# Designing a minibinder against cobyric acid synthase

The target was the GATase cobBQ-type domain of cobyric acid synthase from Mycobacterium sp.

Target sequence: GLRVAAVRLPRISNSTDIEALACEPGVTVRWVTDPADVADADVVVLPGTKATVADLQWLRTAGLAEPIAAHAGAGRPLLGICGGFQMLCRHIDDAVESRAGRVDGLGLLDADIAFAAEKTLRHRTTPLQGYEIHHGQVTRCAADDWAGIGVRRDAVYGTHWHGLFDNDGF

Starting binder: NPDEEEIRRLLEQLKEKAEEVAKSTSNPARRRLLEALAKAASTPRALALPQIIIFIVVNMDPELKEIYERFIEVYNR

All structures and binding outcomes here were computed predictions, not laboratory measurements.

## 1. Mutant I52P/I72V

Binder Ile52, in helix 3, sat against target Leu79, Trp146, Leu164 and Phe165. Binder Ile72, in helix 4, touched target Pro127 and Phe170. Predicted binding was far weaker, so the starting design remained the baseline. No reliable pose emerged. Proline may have distorted helix 3, but neither mutation was tested alone.

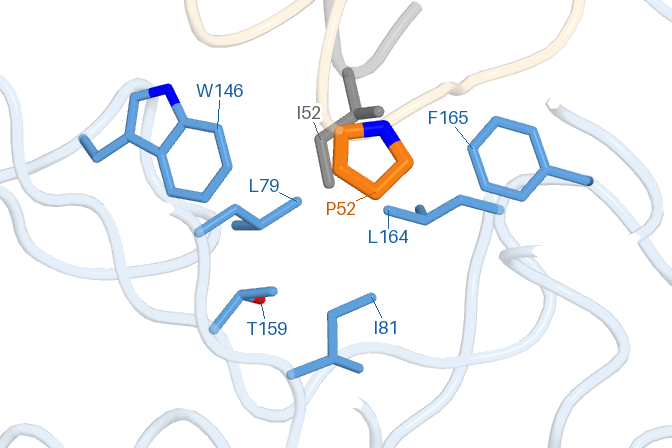
I52P near target Leu79, Trp146 and Phe165, with the old side chain gray, the new one orange and target residues blue. Throughout, dashed lines are the polar contacts of just the one model drawn; the discussion ignores those that don't recur across predictions.

## 2. Mutant R32K/L49I

In binder helix 2, Arg32 formed a salt bridge with target Asp42, near the like-charged Arg3. Binder loop residue Leu49 grazed target Asn167. The mutant ranked worse. Lysine kept the bridge and added contacts with target Gly1 and Leu2, while the isoleucine backbone hydrogen-bonded to target Gly169. Packing lost elsewhere, including on target Val43 and Leu21, may have outweighed these additions.

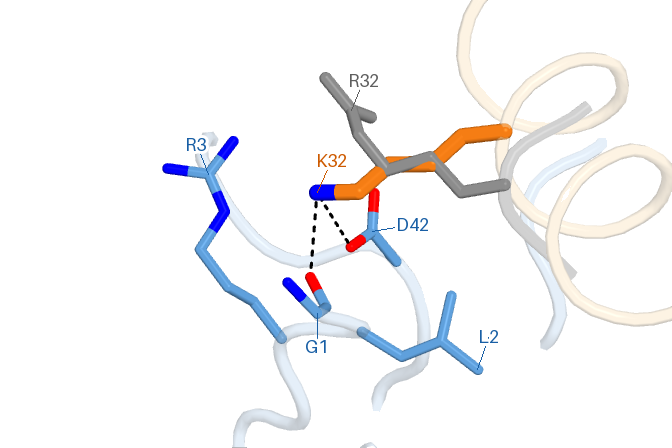
R32K beside target Gly1, Leu2, Arg3 and Asp42.

## 3. Mutant I52L/I56F

Both mutations lay in binder helix 3: Ile52 occupied the hydrophobic patch around target Trp146, and binder Ile56 touched target Pro77, Trp146 and Tyr157. A large predicted loss followed. The binder could not be placed with confidence, leaving the cause uncertain, but preserving hydrophobicity was not enough.

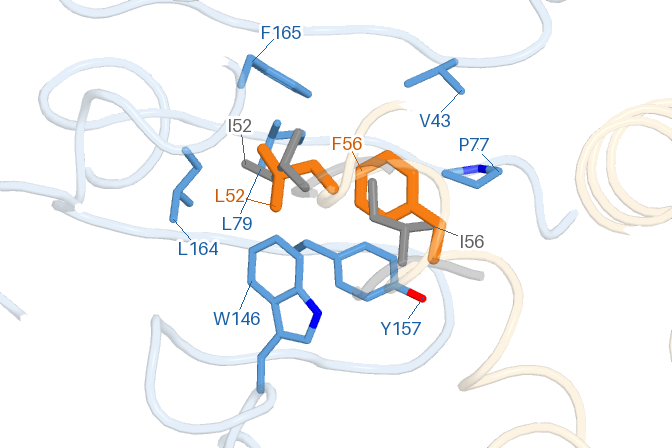
I52L/I56F among target Pro77, Leu79, Trp146 and Tyr157.

## 4. Mutant N27Y/L33Y

Binder loop residue Asn27 hydrogen-bonded to the backbone of target Ala74 and Gly75. Leu33, in binder helix 2, rested on target Leu2, Val43 and Pro77. This pair ranked far worse and gave no dependable pose. The bulky rings may have been hard to accommodate together.

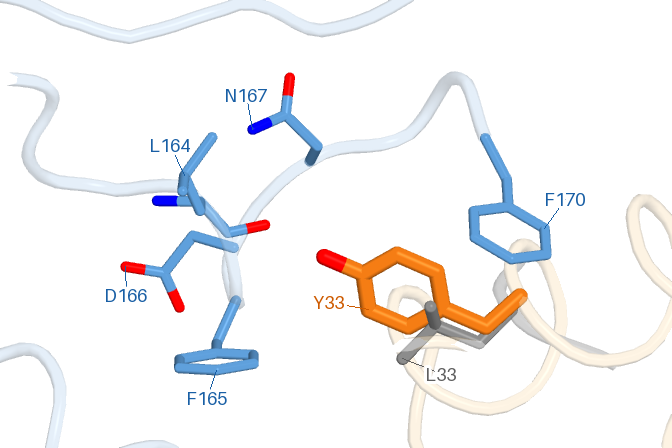
L33Y with target Leu164, Phe165 and Phe170, the old binder superimposed on the new pose.

## 5. Mutant L33Y/F71K

Tyrosine again replaced binder Leu33 on the target's Leu2 patch, while lysine replaced binder Phe71, which touched target Phe170 from helix 4. Predicted binding weakened. Tyrosine hydrogen-bonded to the backbone of target Asp42 but left Val43, lysine found no lasting partner, and the pose shifted. Either the added bulk or the lost aromatic contact could have been responsible.

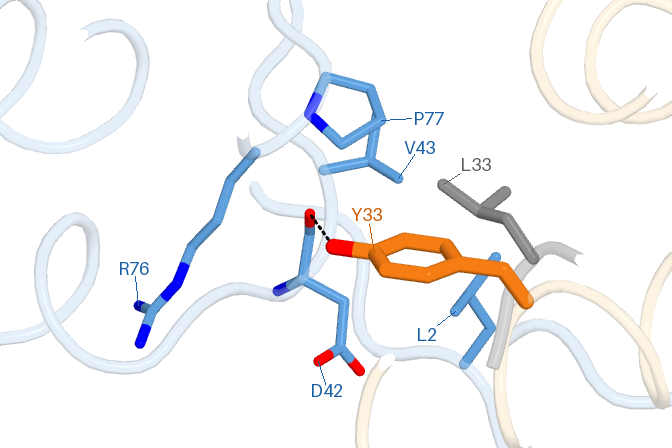
L33Y near target Leu2, Asp42, Val43 and Pro77.

## 6. Mutant L49H/I52M

Binder Leu49 only brushed target Asn167, whereas binder Ile52 nestled against target Leu79, Trp146, Leu164 and Phe165. The predicted loss was large, with no trustworthy pose to explain it. Flexible methionine may have fitted the patch less well, though histidine could also have contributed.

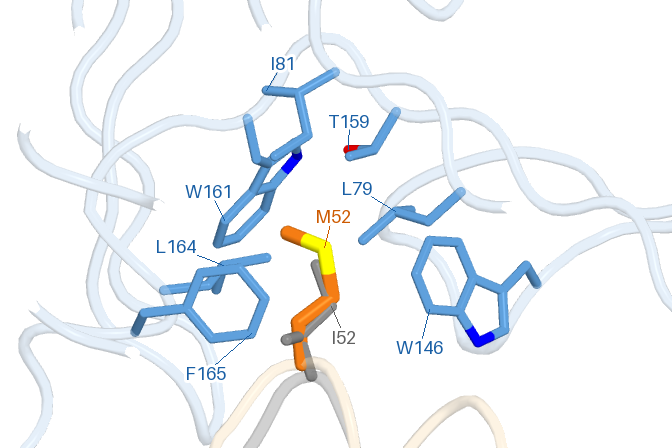
I52M among target Leu79, Trp146, Leu164 and Phe165.

## 7. Mutant Q51I/F71W

Gln51, in binder helix 3, touched target Leu128, and binder Phe71 lay against target Phe170. The mutant ranked far worse. Isoleucine added packing on target Leu164, Asn167 and Phe170, and tryptophan reached target Pro127. Some contacts disappeared elsewhere, including binder Ala36 with target Leu2, but these did not clearly explain so large a drop.

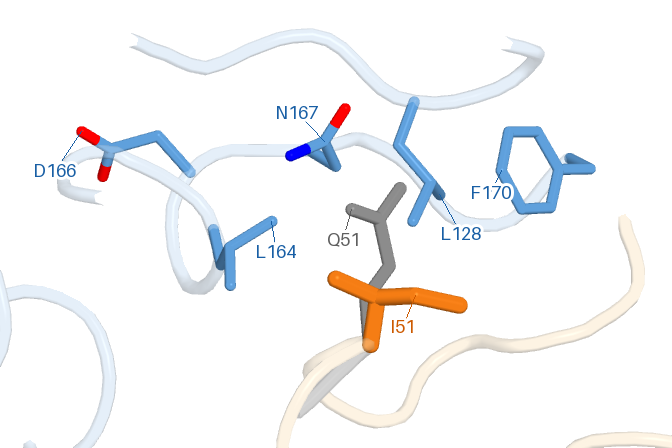
Q51I beside target Leu128, Leu164, Asn167 and Phe170.

## 8. Mutant K39E/M60F

Binder Lys39, in helix 2, had no stable target contact, and binder Met60, in helix 3, scarcely reached target Pro77. Predicted binding was stronger, and both mutations entered the baseline. Phenylalanine settled on that proline, glutamate stayed unengaged, and binder Arg30 gained a hydrogen bond to the backbone of target Gly75. Aromatic rings pack well on proline, a plausible explanation, although the charge reversal may also have mattered.

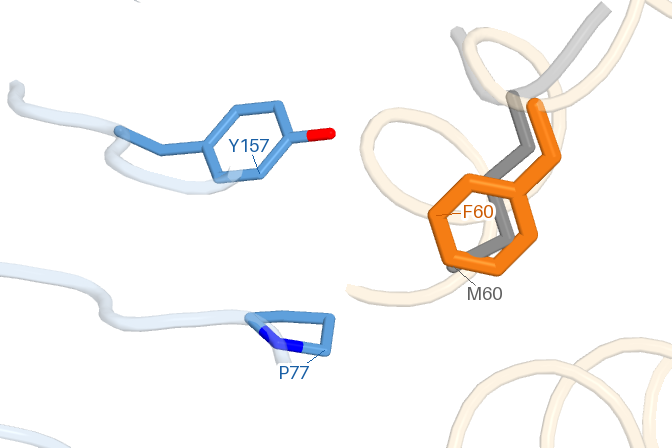
M60F with target Pro77 and Tyr157.

## 9. Mutant A36V/P50R

Ala36, in binder helix 2, met target Leu2, while binder loop residue Pro50 lay on target Leu21 and Glu24. Predicted binding became much weaker. Arginine formed a salt bridge with target Glu24 but left Leu21, and valine hardly touched target Leu2. The bridge may not have compensated for losing alanine's close fit and proline's rigidity.

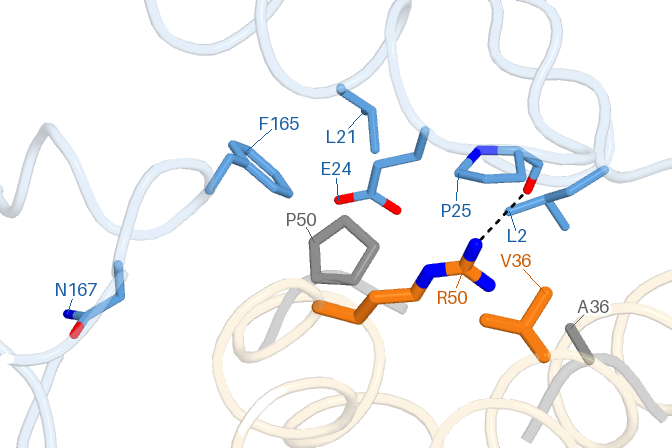
A36V/P50R near target Leu2, Leu21, Glu24 and Pro25.

## 10. Mutant A46E/Q51T

Binder loop residue Ala46 shared a backbone hydrogen bond with target Phe170, and binder Gln51 contacted target Leu128 and Asn167. The ranking was essentially unchanged, and the baseline stayed. Both new residues packed against target Phe170 while binder Phe71 let go of it, suggesting an even exchange.

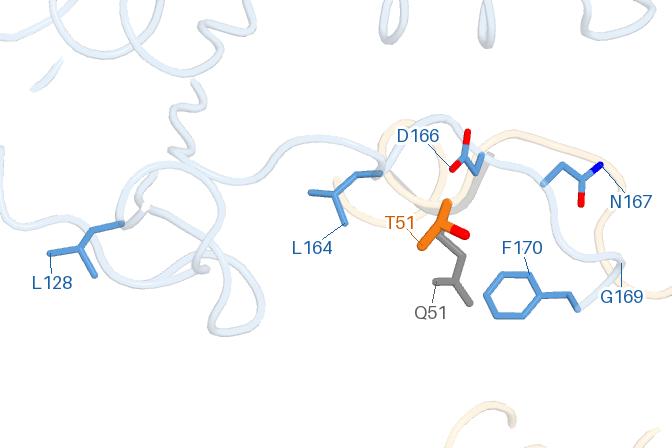
Q51T near target Leu128, Asn167 and Phe170.

## 11. Mutant N27H/R32K

Binder Asn27 held the target backbone at Ala74 and Gly75, and binder Arg32 paired with target Asp42. Changing both brought a large predicted loss. Histidine kept only the bond to target Ala74, while lysine preserved the salt bridge. Both mutants carrying R32K lost the packing of binder Ala29 on target Asp42, hinting that arginine supplied fit as well as charge.

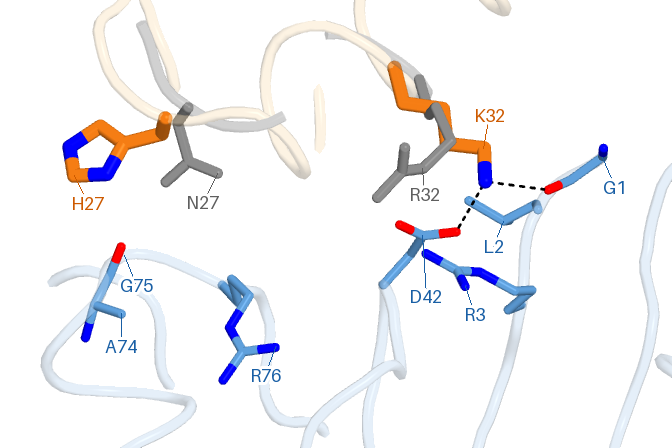
N27H/R32K with target Asp42, Ala74 and Gly75.

## 12. Mutant K17R/F55L

Lys17, in binder helix 1, made no persistent target contact. Phe55, in binder helix 3, covered target Leu128, Trp146, Ala147 and Ile149. The mutant ranked better and became the baseline. Leucine retained target Trp146 and Ala147, arginine remained free, and binder Asn59 gained packing on target Tyr157. The smaller side chain perhaps let its neighbors settle, though K17R could have contributed.

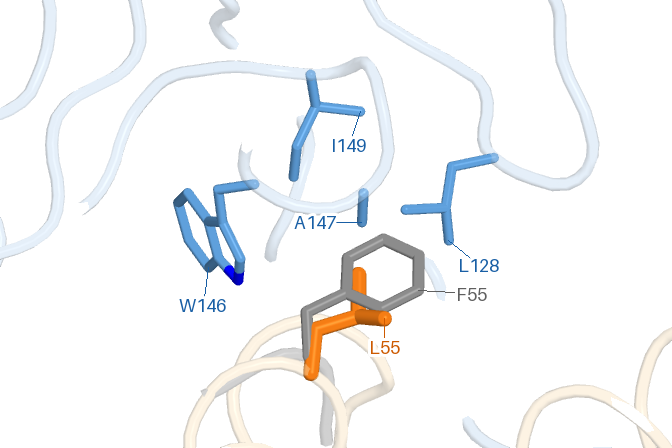
F55L among target Leu128, Trp146, Ala147 and Ile149.

## 13. Mutant N59D/I72Q

Binder Asn59, in helix 3, leaned on target Arg152 and Tyr157, and binder Ile72 on target Pro127 and Phe170. The result was a predicted gain, and both mutations were carried forward. Aspartate formed a salt bridge with target Arg152 and a hydrogen bond to Tyr157, whereas glutamine only skimmed the target. Charge pairing was the likelier cause, although it was not isolated.

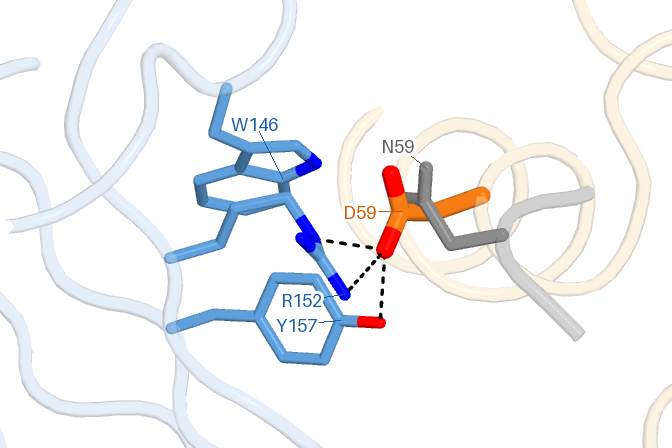
N59D beside target Trp146, Arg152 and Tyr157.

## 14. Mutant L33I/Y75W

Binder Leu33 contacted target Leu2, Val43 and Pro77, and Tyr75, in binder helix 4, engaged target Phe170. Predicted binding held about level, so neither mutation was kept. Isoleucine lost only target Val43, while tryptophan stayed on target Phe170 and moved the backbone hydrogen bond to Gly169. Similar side chains apparently did similar jobs.

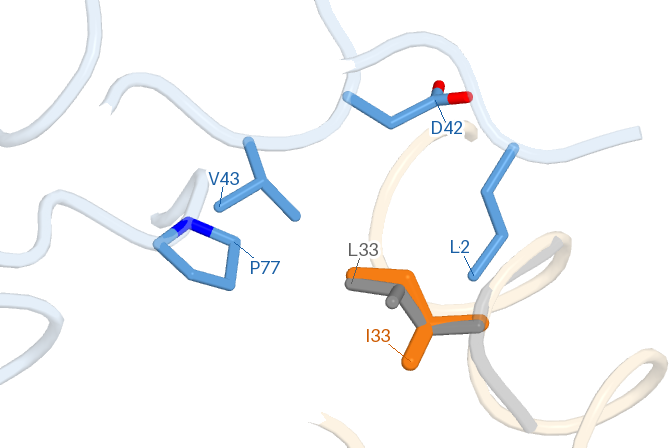
L33I near target Leu2, Val43 and Pro77.

## 15. Mutant R30K/I52F

Arg30, in binder helix 2, hydrogen-bonded to target Gly75, and binder Ile52 still occupied the target's Trp146 patch. The mutant ranked about the same and was not adopted. Lysine lost the hydrogen bond. Phenylalanine kept target Leu79 and Leu164 but traded Trp146 and Phe165 for Asp17, Ile81 and Thr159, which may have balanced the losses.

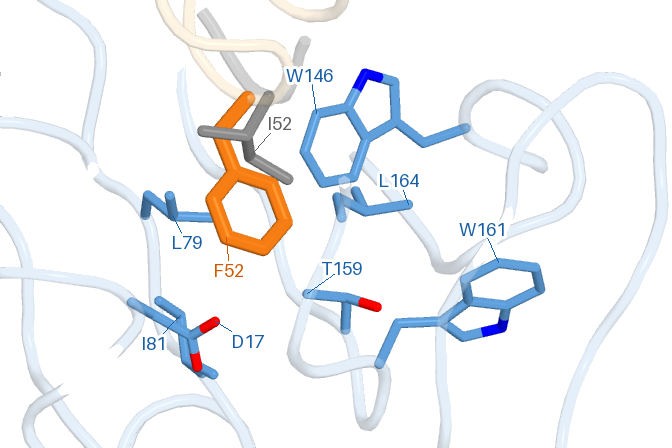
I52F among target Asp17, Leu79, Ile81, Trp146 and Thr159.

## What this target wants from a binder

The best design carried K17R/K39E/F55L/N59D/M60F/I72Q and ranked far better than the start.

Final binder: NPDEEEIRRLLEQLKERAEEVAKSTSNPARRRLLEALAEAASTPRALALPQIIILIVVDFDPELKEIYERFQEVYNR

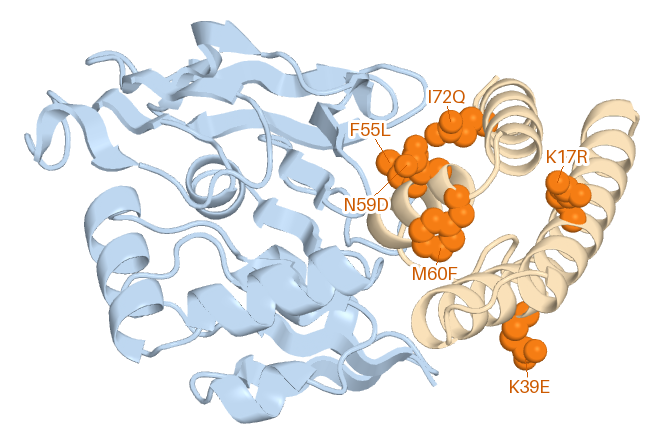
The final complex, with the target pale blue, the binder pale orange and side chains changed from the start as orange spheres.

Because mutations came in pairs, preferences at single positions remained inferences. The predictions favored a hydrophobic face on binder helix 3, with Ile52, Leu55 and Ile56 around target Trp146. Beside it, they favored an aromatic at binder position 60 against target Pro77 and an acid at binder position 59 facing target Arg152. In and around helix 2, they favored keeping the binder's hydrogen-bonding Asn27, salt-bridging Arg32, aliphatic residue 33 and small Ala36, along with Pro50 in the following loop and an aromatic at 75 in helix 4.

The predictions argued against proline, leucine or methionine at binder position 52, although phenylalanine was tolerated. They also disfavored mutants with rings at 27, lysine at 32 or tyrosine at 33, as well as Q51I/F71W and A36V/P50R, where new contacts came at the expense of existing ones.